# Nanobody design against a BrnT family toxin

The target is a BrnT family toxin from Cyanophyceae.

Target sequence: MARSRFYLDRLKSTSNVHFPIEMKYQWDNNKATGNLRKHGIDFADAVSIFKDDLAITIFDERFEEERYVTIGIDALGRVLVVVYTVRGDEIRLISARKATRKEQQQYQEG

Starting nanobody (numbered sequentially along the chain): DVQLVESGGGLVQPGGSLRLSCAASESISSSLLMAWYRQGPGEQRELVAVIMNNGNPSYADSVKGRFTISRDNAKNMVYLLMSNLRPEDTAVYYCNRGSDDPWGQGTQVTVSS

Co-folded model of the target and the binder:
Amino acid sequence: MARSRFYLDRLKSTSNVHFPIEMKYQWDNNKATGNLRKHGIDFADAVSIFKDDLAITIFDERFEEERYVTIGIDALGRVLVVVYTVRGDEIRLISARKATRKEQQQYQEG
Amino acid sequence: DVQLVESGGGLVQPGGSLRLSCAASESISSSLLMAWYRQGPGEQRELVAVIMNNGNPSYADSVKGRFTISRDNAKNMVYLLMSNLRPEDTAVYYCNRGSDDPWGQGTQVTVSS
């Protein structure tokens, strides 16, 4: 399957705004398709939350594999909850969805 | 690959403080996060603190309110200020930017009465 890092590069071919090229976003294409169908959120759009200076990130101690949860606003103005892992300079998205009312309140309170 | 060198550990009494330092061989300014981990004898390595590229920190419950993570991108350094240390904080401390990067040698922190 094609690596999604190159998909992001194509999306930015005419923009002065850079996602850091050295931040490599990856995901399973089947999970991305399922996430879009289930939640209406395209992983390629969701990665913009990592530029949100006000995003809140926590890690989940319950899993042996480290998982991070970021609540932030994307480039489309949506407050999202994105679950991912980090391996060096690579970010592997697991899921992305709109934040619930409680999570939006958590984001607003900082 | 980024090489990470931890320092600043030592022997300290309960209630004491230490500041750990992590020097990276390459720029960390583009890394989404930097983190401190610790591993006690015979234990699994556990995540202690994370600092995101936007400056947002997050902490394990066991250290919240006592530890402070920070980063200095100009010096390519990450720090962990540990206050009110307890015997259970005794461990080798490591920094990393994710679980796939090579681990450094770590720095030993021993909290002993």

All structures and effects on binding are computed estimates, untested by experiment.

Trial 1. Here p.Asn54His/p.Tyr59Ile sharply lowers predicted binding relative to the starting design. In the binder's CDR2, Asn54 hydrogen-bonds to the backbone of target Asp52, Asp53 and Ala55, while Tyr59 only grazes the target. The variant has no reliable pose, but a histidine ring may be unable to reproduce the small amide's bonds.

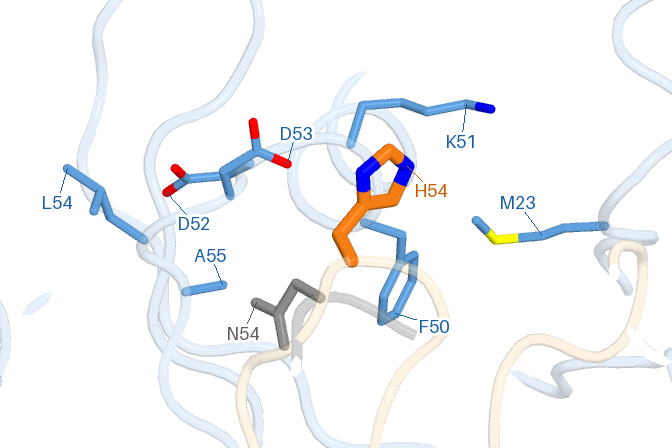
Close-up of p.Asn54His near target Asp52, Asp53 and Ala55, with the old side chain gray, the new one orange and target residues blue. These views use one predicted model apiece and draw its polar contacts as dashes; the text counts only contacts that most of the models share.

Trial 2. The complex bearing p.Ser30Pro/p.Tyr59Phe is likely much looser than with the best design so far, still the starting one. Binder Ser30, in CDR1, and Tyr59 make only marginal contacts, which do not explain the loss. Proline may constrain the loop unfavorably.

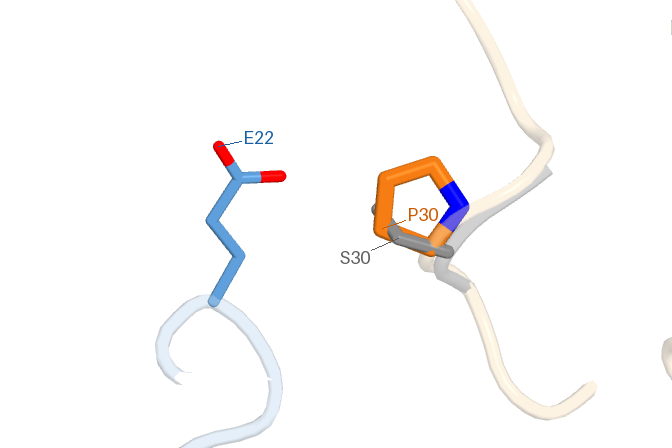
p.Ser30Pro overlaid on the earlier pose, near target Glu22.

Trial 3. The p.Leu33Ser/p.Tyr59Phe variant loses much of its predicted affinity. The binder's CDR1 Leu33 rests against Tyr68 and Val86 on the target's strands. A small, polar serine would cover this hydrophobic surface poorly, though the Tyr59 substitution may also contribute.

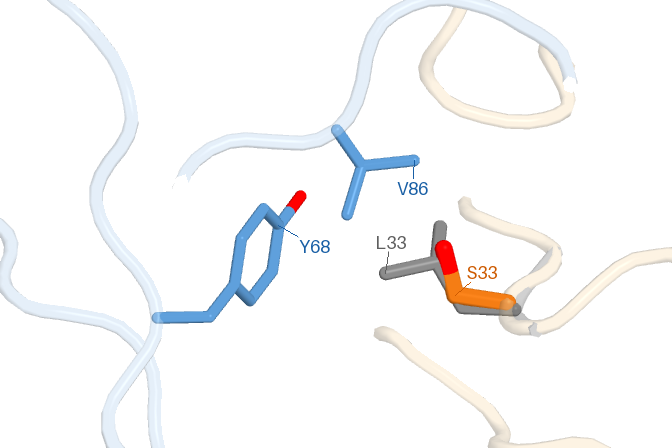
p.Leu33Ser overlaid on the earlier pose, with target Tyr68 and Val86.

Trial 4. With p.Ser30Gly/p.Leu32Gly, modeled affinity falls steeply. Binder Leu32 sits in a hydrophobic patch formed by target Met23, Phe50, Tyr84 and Ile91. Glycine has no side chain to fill it, and two new glycines could make CDR1 too flexible.

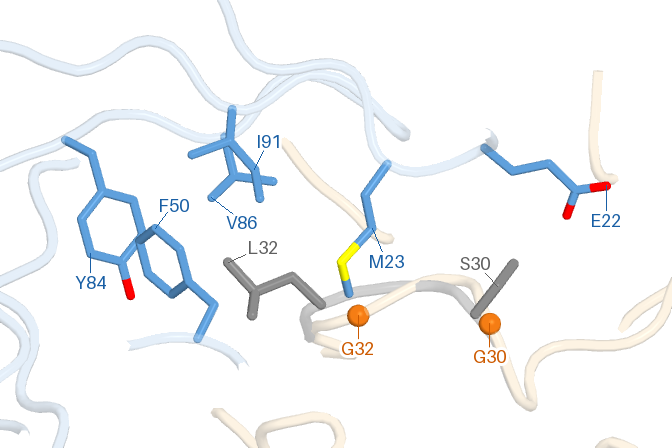
p.Ser30Gly/p.Leu32Gly overlaid on the earlier pose, near target Met23, Phe50, Tyr84 and Ile91.

Trial 5. Here p.Arg97Tyr/p.Asp100Trp greatly weakens predicted binding. In the binder's CDR3, Arg97 lies against target Gly88 and Asp100 against target Arg87. No dependable placement emerges, perhaps because two bulky aromatics fit poorly beside this polar stretch of the target.

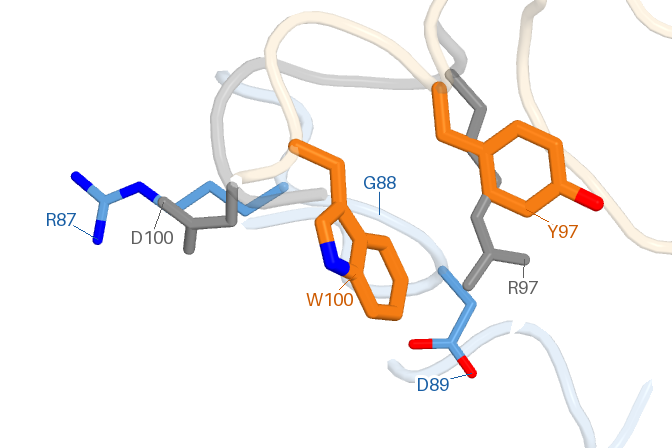
p.Arg97Tyr/p.Asp100Trp overlaid on the earlier pose, with target Arg87, Gly88 and Asp89.

Trial 6. The complex with p.Leu32Ala/p.Arg97Ser is likely far looser than with the best design so far. Both binder side chains shrink, probably leaving the patch around target Phe50 underfilled and giving up the contact with target Gly88.

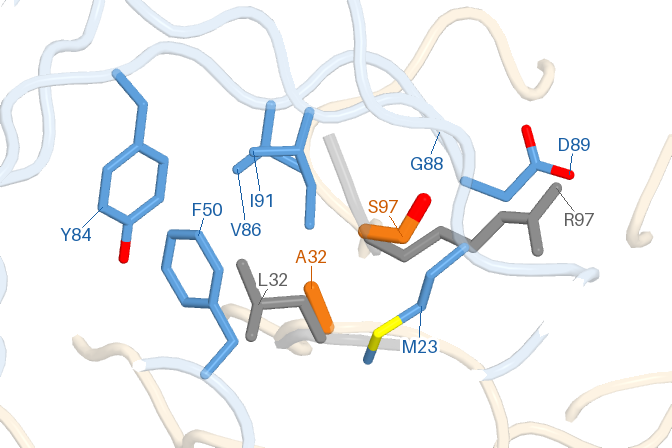
p.Leu32Ala/p.Arg97Ser overlaid on the earlier pose, near target Phe50, Tyr84 and Gly88.

Trial 7. The p.Ser31Ala/p.Tyr59Leu variant loses predicted affinity. Binder Ser31 just brushes target Met23, and binder Tyr59 scarcely reaches target Phe59 and Glu61. The variant's pose is uncertain, and such faint contacts offer no explanation.

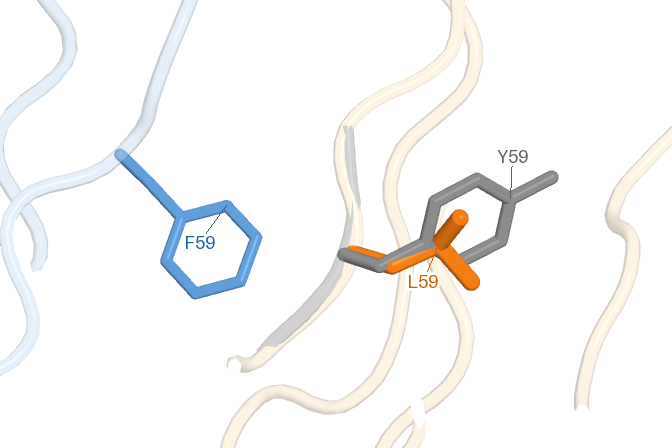
p.Tyr59Leu overlaid on the earlier pose, beside target Phe59.

Trial 8. With p.Leu32Phe/p.Ser58Val, computed affinity falls. Phenylalanine keeps binder position 32 hydrophobic, but its rigid ring may not fit where leucine does. In CDR2, branched valine could also disturb the contact Ser58 makes with target Phe59.

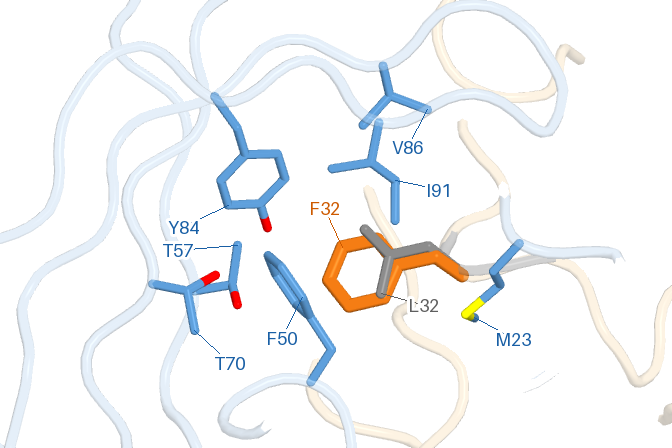
p.Leu32Phe overlaid on the earlier pose, among target Met23, Phe50, Tyr84 and Ile91.

Trial 9. Here p.Ser30Tyr/p.Leu32Phe lowers predicted binding substantially. Both new rings enter CDR1 near target Met23, where they may crowd the interface. Smaller and larger replacements for binder Leu32 have now fared poorly, suggesting that shape matters, although each came with a second substitution.

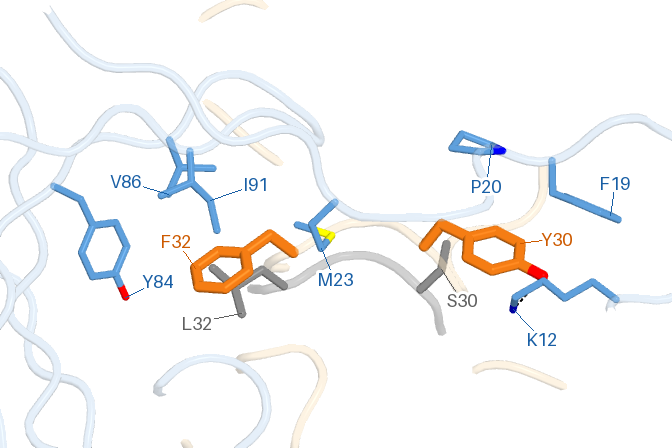
p.Ser30Tyr/p.Leu32Phe near target Phe19, Pro20, Met23 and Tyr84.

Trial 10. The complex bearing p.Ser58His/p.Tyr59Asn is likely much looser than with the best design so far. Binder Ser58 lies against target Phe59, with binder Tyr59 at the fringe. The variant cannot be placed with confidence; histidine, like valine, may need more room than serine.

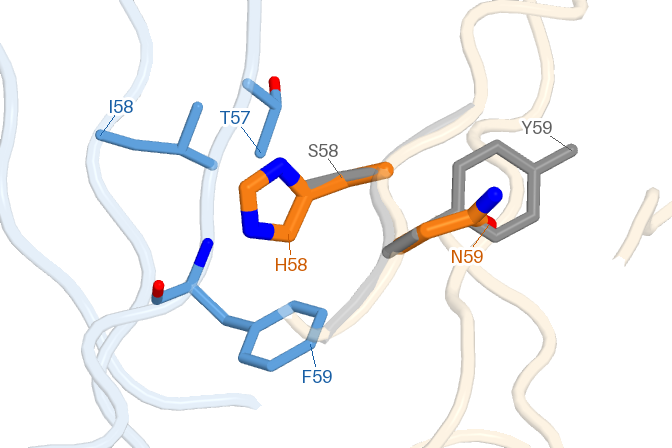
p.Ser58His/p.Tyr59Asn overlaid on the earlier pose, along target Thr57, Ile58 and Phe59.

Trial 11. The p.Ser30Asn/p.Arg97His variant suffers a large loss of predicted affinity. Binder Ser30 has little contact to lose. Histidine, shorter than arginine and mostly neutral, may fail to replace binder Arg97 against target Gly88, next to the acidic Asp89.

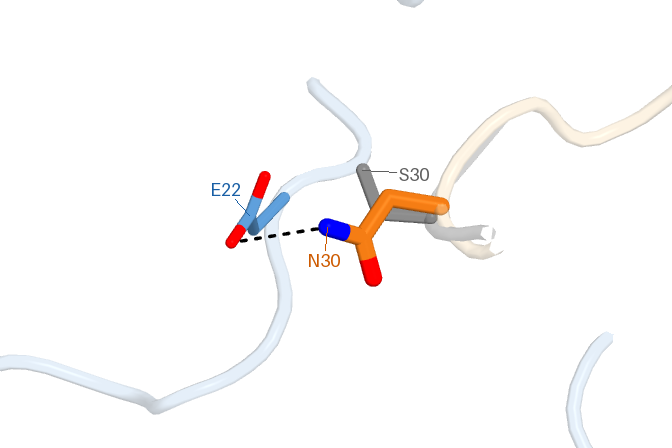
p.Ser30Asn near target Glu22.

Trial 12. With p.Gly98Pro/p.Asp100Gly, predicted affinity rises sharply. Binder Gly98 hardly reached target Val86 and Gly88, whereas Pro98 packs against target Tyr68. Binder Gly100 gives up the aspartate's contact with target Arg87 and only skims Gly88. Elsewhere, binder Met52 gains target Ala55, and binder Leu47 loses target Glu66. Proline plausibly adds nonpolar contact and stiffens CDR3, but neither substitution is tested alone. Both are carried forward in the best design so far.

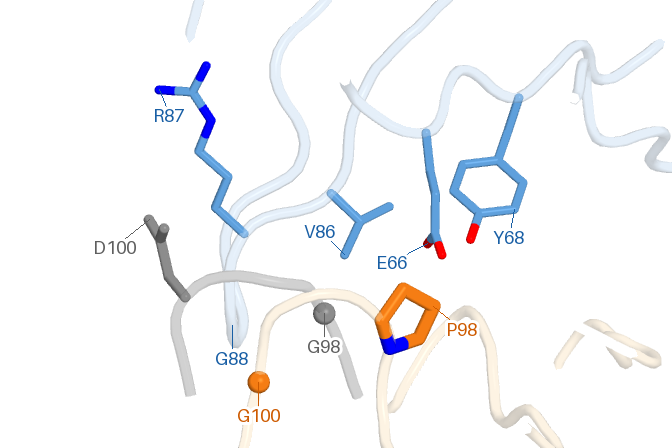
p.Gly98Pro/p.Asp100Gly with target Tyr68, Val86, Arg87 and Gly88.

Trial 13. Here p.Ser30Ala/p.Ser99Arg raises predicted binding further. Binder Ala30 remains peripheral, like the serine. Binder Ser99 only skirted target Val86 through Gly88, but Arg99 lies against target Glu65 and Arg87 and forms a salt bridge with Glu65. That bridge may outweigh repulsion from Arg87, although its share of the gain is not isolated. Binder Leu47 also regains target Glu66, and Pro98 adds target Val86. This variant becomes the best design so far.

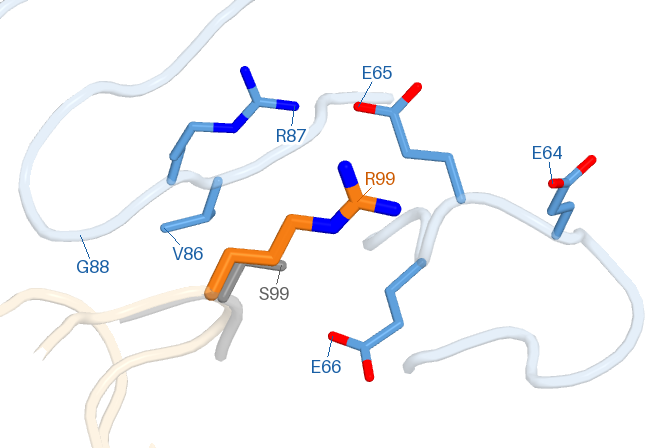
p.Ser99Arg with target Glu64, Glu65, Glu66 and Arg87.

Trial 14. The complex with p.Asn56Phe/p.Pro57Thr is likely far looser than with the best design so far. The binder's CDR2 Asn56 contacts target Ile56 and hydrogen-bonds to the backbone of target Thr57, a bond that a phenylalanine side chain cannot make. Binder Pro57 has little contact but may help shape the loop.

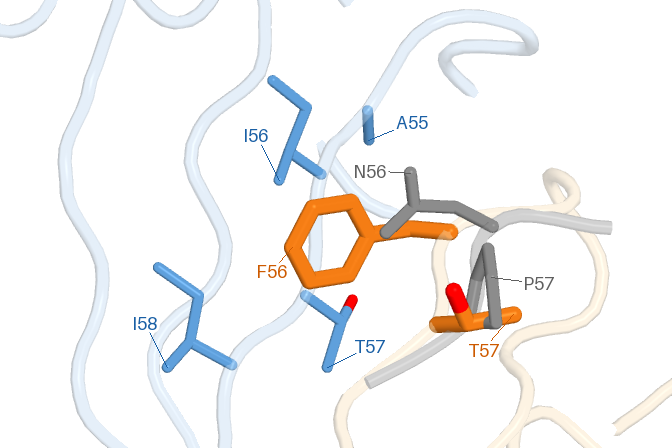
p.Asn56Phe/p.Pro57Thr overlaid on the earlier pose, along target Ala55 through Ile58.

Trial 15. The p.Ser31Arg/p.Pro98Leu variant loses a great deal of predicted affinity. In the best design so far, binder Ser31 hydrogen-bonds to target Asp89. Binder Pro98 rests on target Tyr68 and Val86 and shares a backbone hydrogen bond with Gly88. Arginine may be too long to replace the serine despite its complementary charge, and leucine lacks proline's backbone constraint.

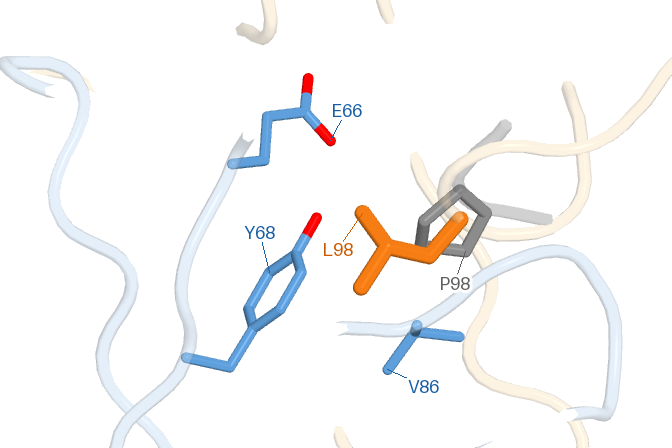
p.Pro98Leu overlaid on the earlier pose, with target Glu66, Tyr68 and Val86.

Trial 16. With p.Pro57Lys/p.Tyr59Leu, modeled affinity drops steeply. Old and new binder residues alike only graze target Thr57 and Phe59, yet the pose shifts. Binder Leu33 gains contact with target Val86, and binder Leu47 and Asn56 gain hydrogen bonds involving target Glu61 and Ala55, respectively. However, framework Tyr37 and Leu47 both lose target Glu66, including Tyr37's hydrogen bond. The substituted positions may therefore help orient the binder.

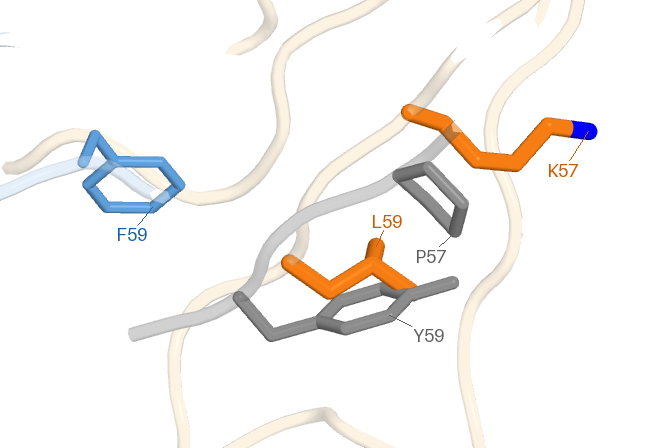
p.Pro57Lys/p.Tyr59Leu beside target Phe59.

Trial 17. Here p.Val50Leu/p.Met52Asp strongly reduces predicted binding. In CDR2, Val50 meets target Phe59 and Tyr68, and Met52 meets target Phe50 and Ala55. Leucine may crowd the rings, while aspartate would bring a negative charge to a nonpolar contact near target Asp52.

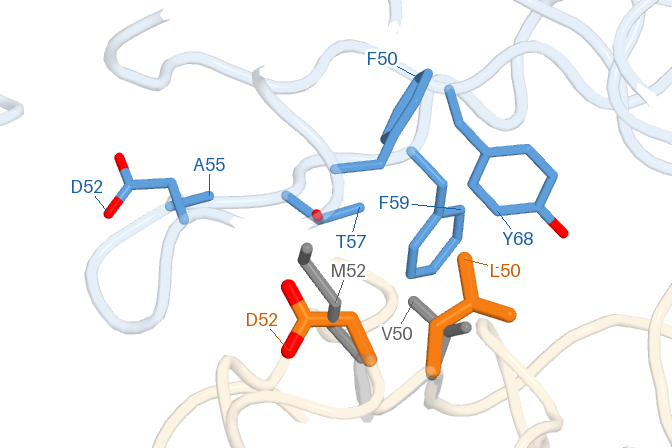
p.Val50Leu/p.Met52Asp overlaid on the earlier pose, near target Phe50, Asp52, Phe59 and Tyr68.

Trial 18. The complex bearing p.Ser29Trp/p.Leu33Tyr is likely much looser than with the best design so far. Binder Ser29 has no consistent target contact, while Leu33 lies against target Tyr68. The pose becomes uncertain. Together with the serine variant, this suggests that position 33 suits a medium aliphatic side chain, though tryptophan could also be responsible.

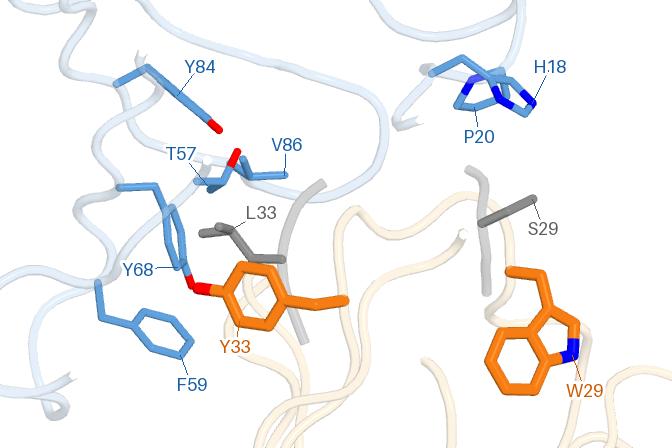
p.Ser29Trp/p.Leu33Tyr near target His18, Pro20, Tyr68 and Tyr84.

Trial 19. The p.Ala30Tyr/p.Pro98Leu variant loses most of its predicted advantage and more, faring far worse than the best design so far. Binder Ala30 only brushes target Ile21 and Met23, so tyrosine has little contact to disrupt but adds bulk. Leucine again removes the proline that meets target Tyr68, Val86 and Gly88. Two poor results with Leu98 suggest that hydrophobicity alone is insufficient there.

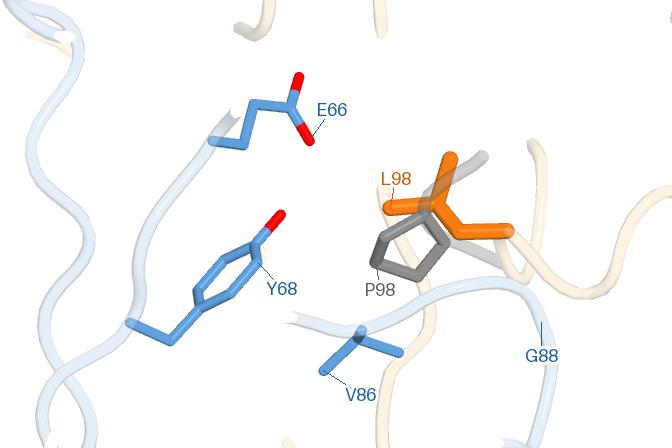
p.Pro98Leu overlaid on the earlier pose, with target Tyr68, Val86 and Gly88.

The best design overall comes from trial 13 and carries p.Ser30Ala/p.Gly98Pro/p.Ser99Arg/p.Asp100Gly. It has a confidently modeled interface and is predicted to bind far better than the starting design.

Final sequence: DVQLVESGGGLVQPGGSLRLSCAASESISASLLMAWYRQGPGEQRELVAVIMNNGNPSYADSVKGRFTISRDNAKNMVYLLMSNLRPEDTAVYYCNRPRGDPWGQGTQVTVSS

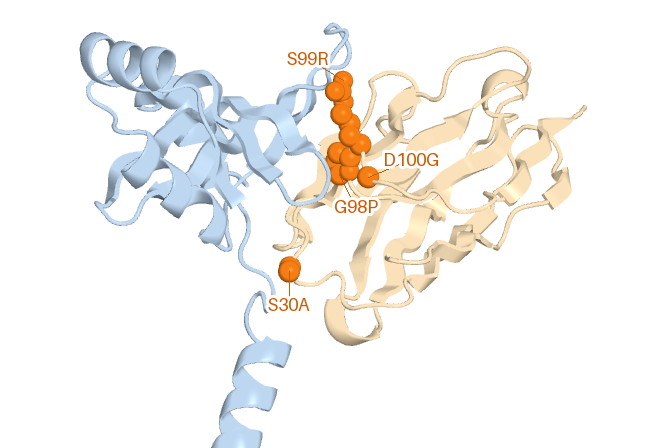
The final complex, with the target pale blue, the binder pale orange and the side chains that differ from the start as orange spheres.

The predictions favor a binder that covers the target's hydrophobic surface with moderately sized nonpolar side chains. Leu32 fills the target's Met23, Phe50, Tyr84 and Ile91 patch, with Met52 also on Phe50. Leu33, Leu47, Val50 and Pro98 gather around target Tyr68, and a small Ser58 adjoins target Phe59.

Around this core, the models favor specific polar partners: Asn54 and Asn56 for the target's backbone, Tyr37 for target Glu66, Ser31 and Arg97 for target Asp89, and Arg99 for target Glu65. Both predicted gains involve CDR3 positions that initially made little contact.

The predictions disfavor resizing Leu32 or Leu33, adding aromatic bulk to CDR1, placing a charge at position 52, and replacing the CDR2 asparagines, Arg97 or Pro98. They also argue for keeping Pro57 and Tyr59 despite their faint contacts. Because every trial pairs two substitutions, these preferences for individual positions remain inferences.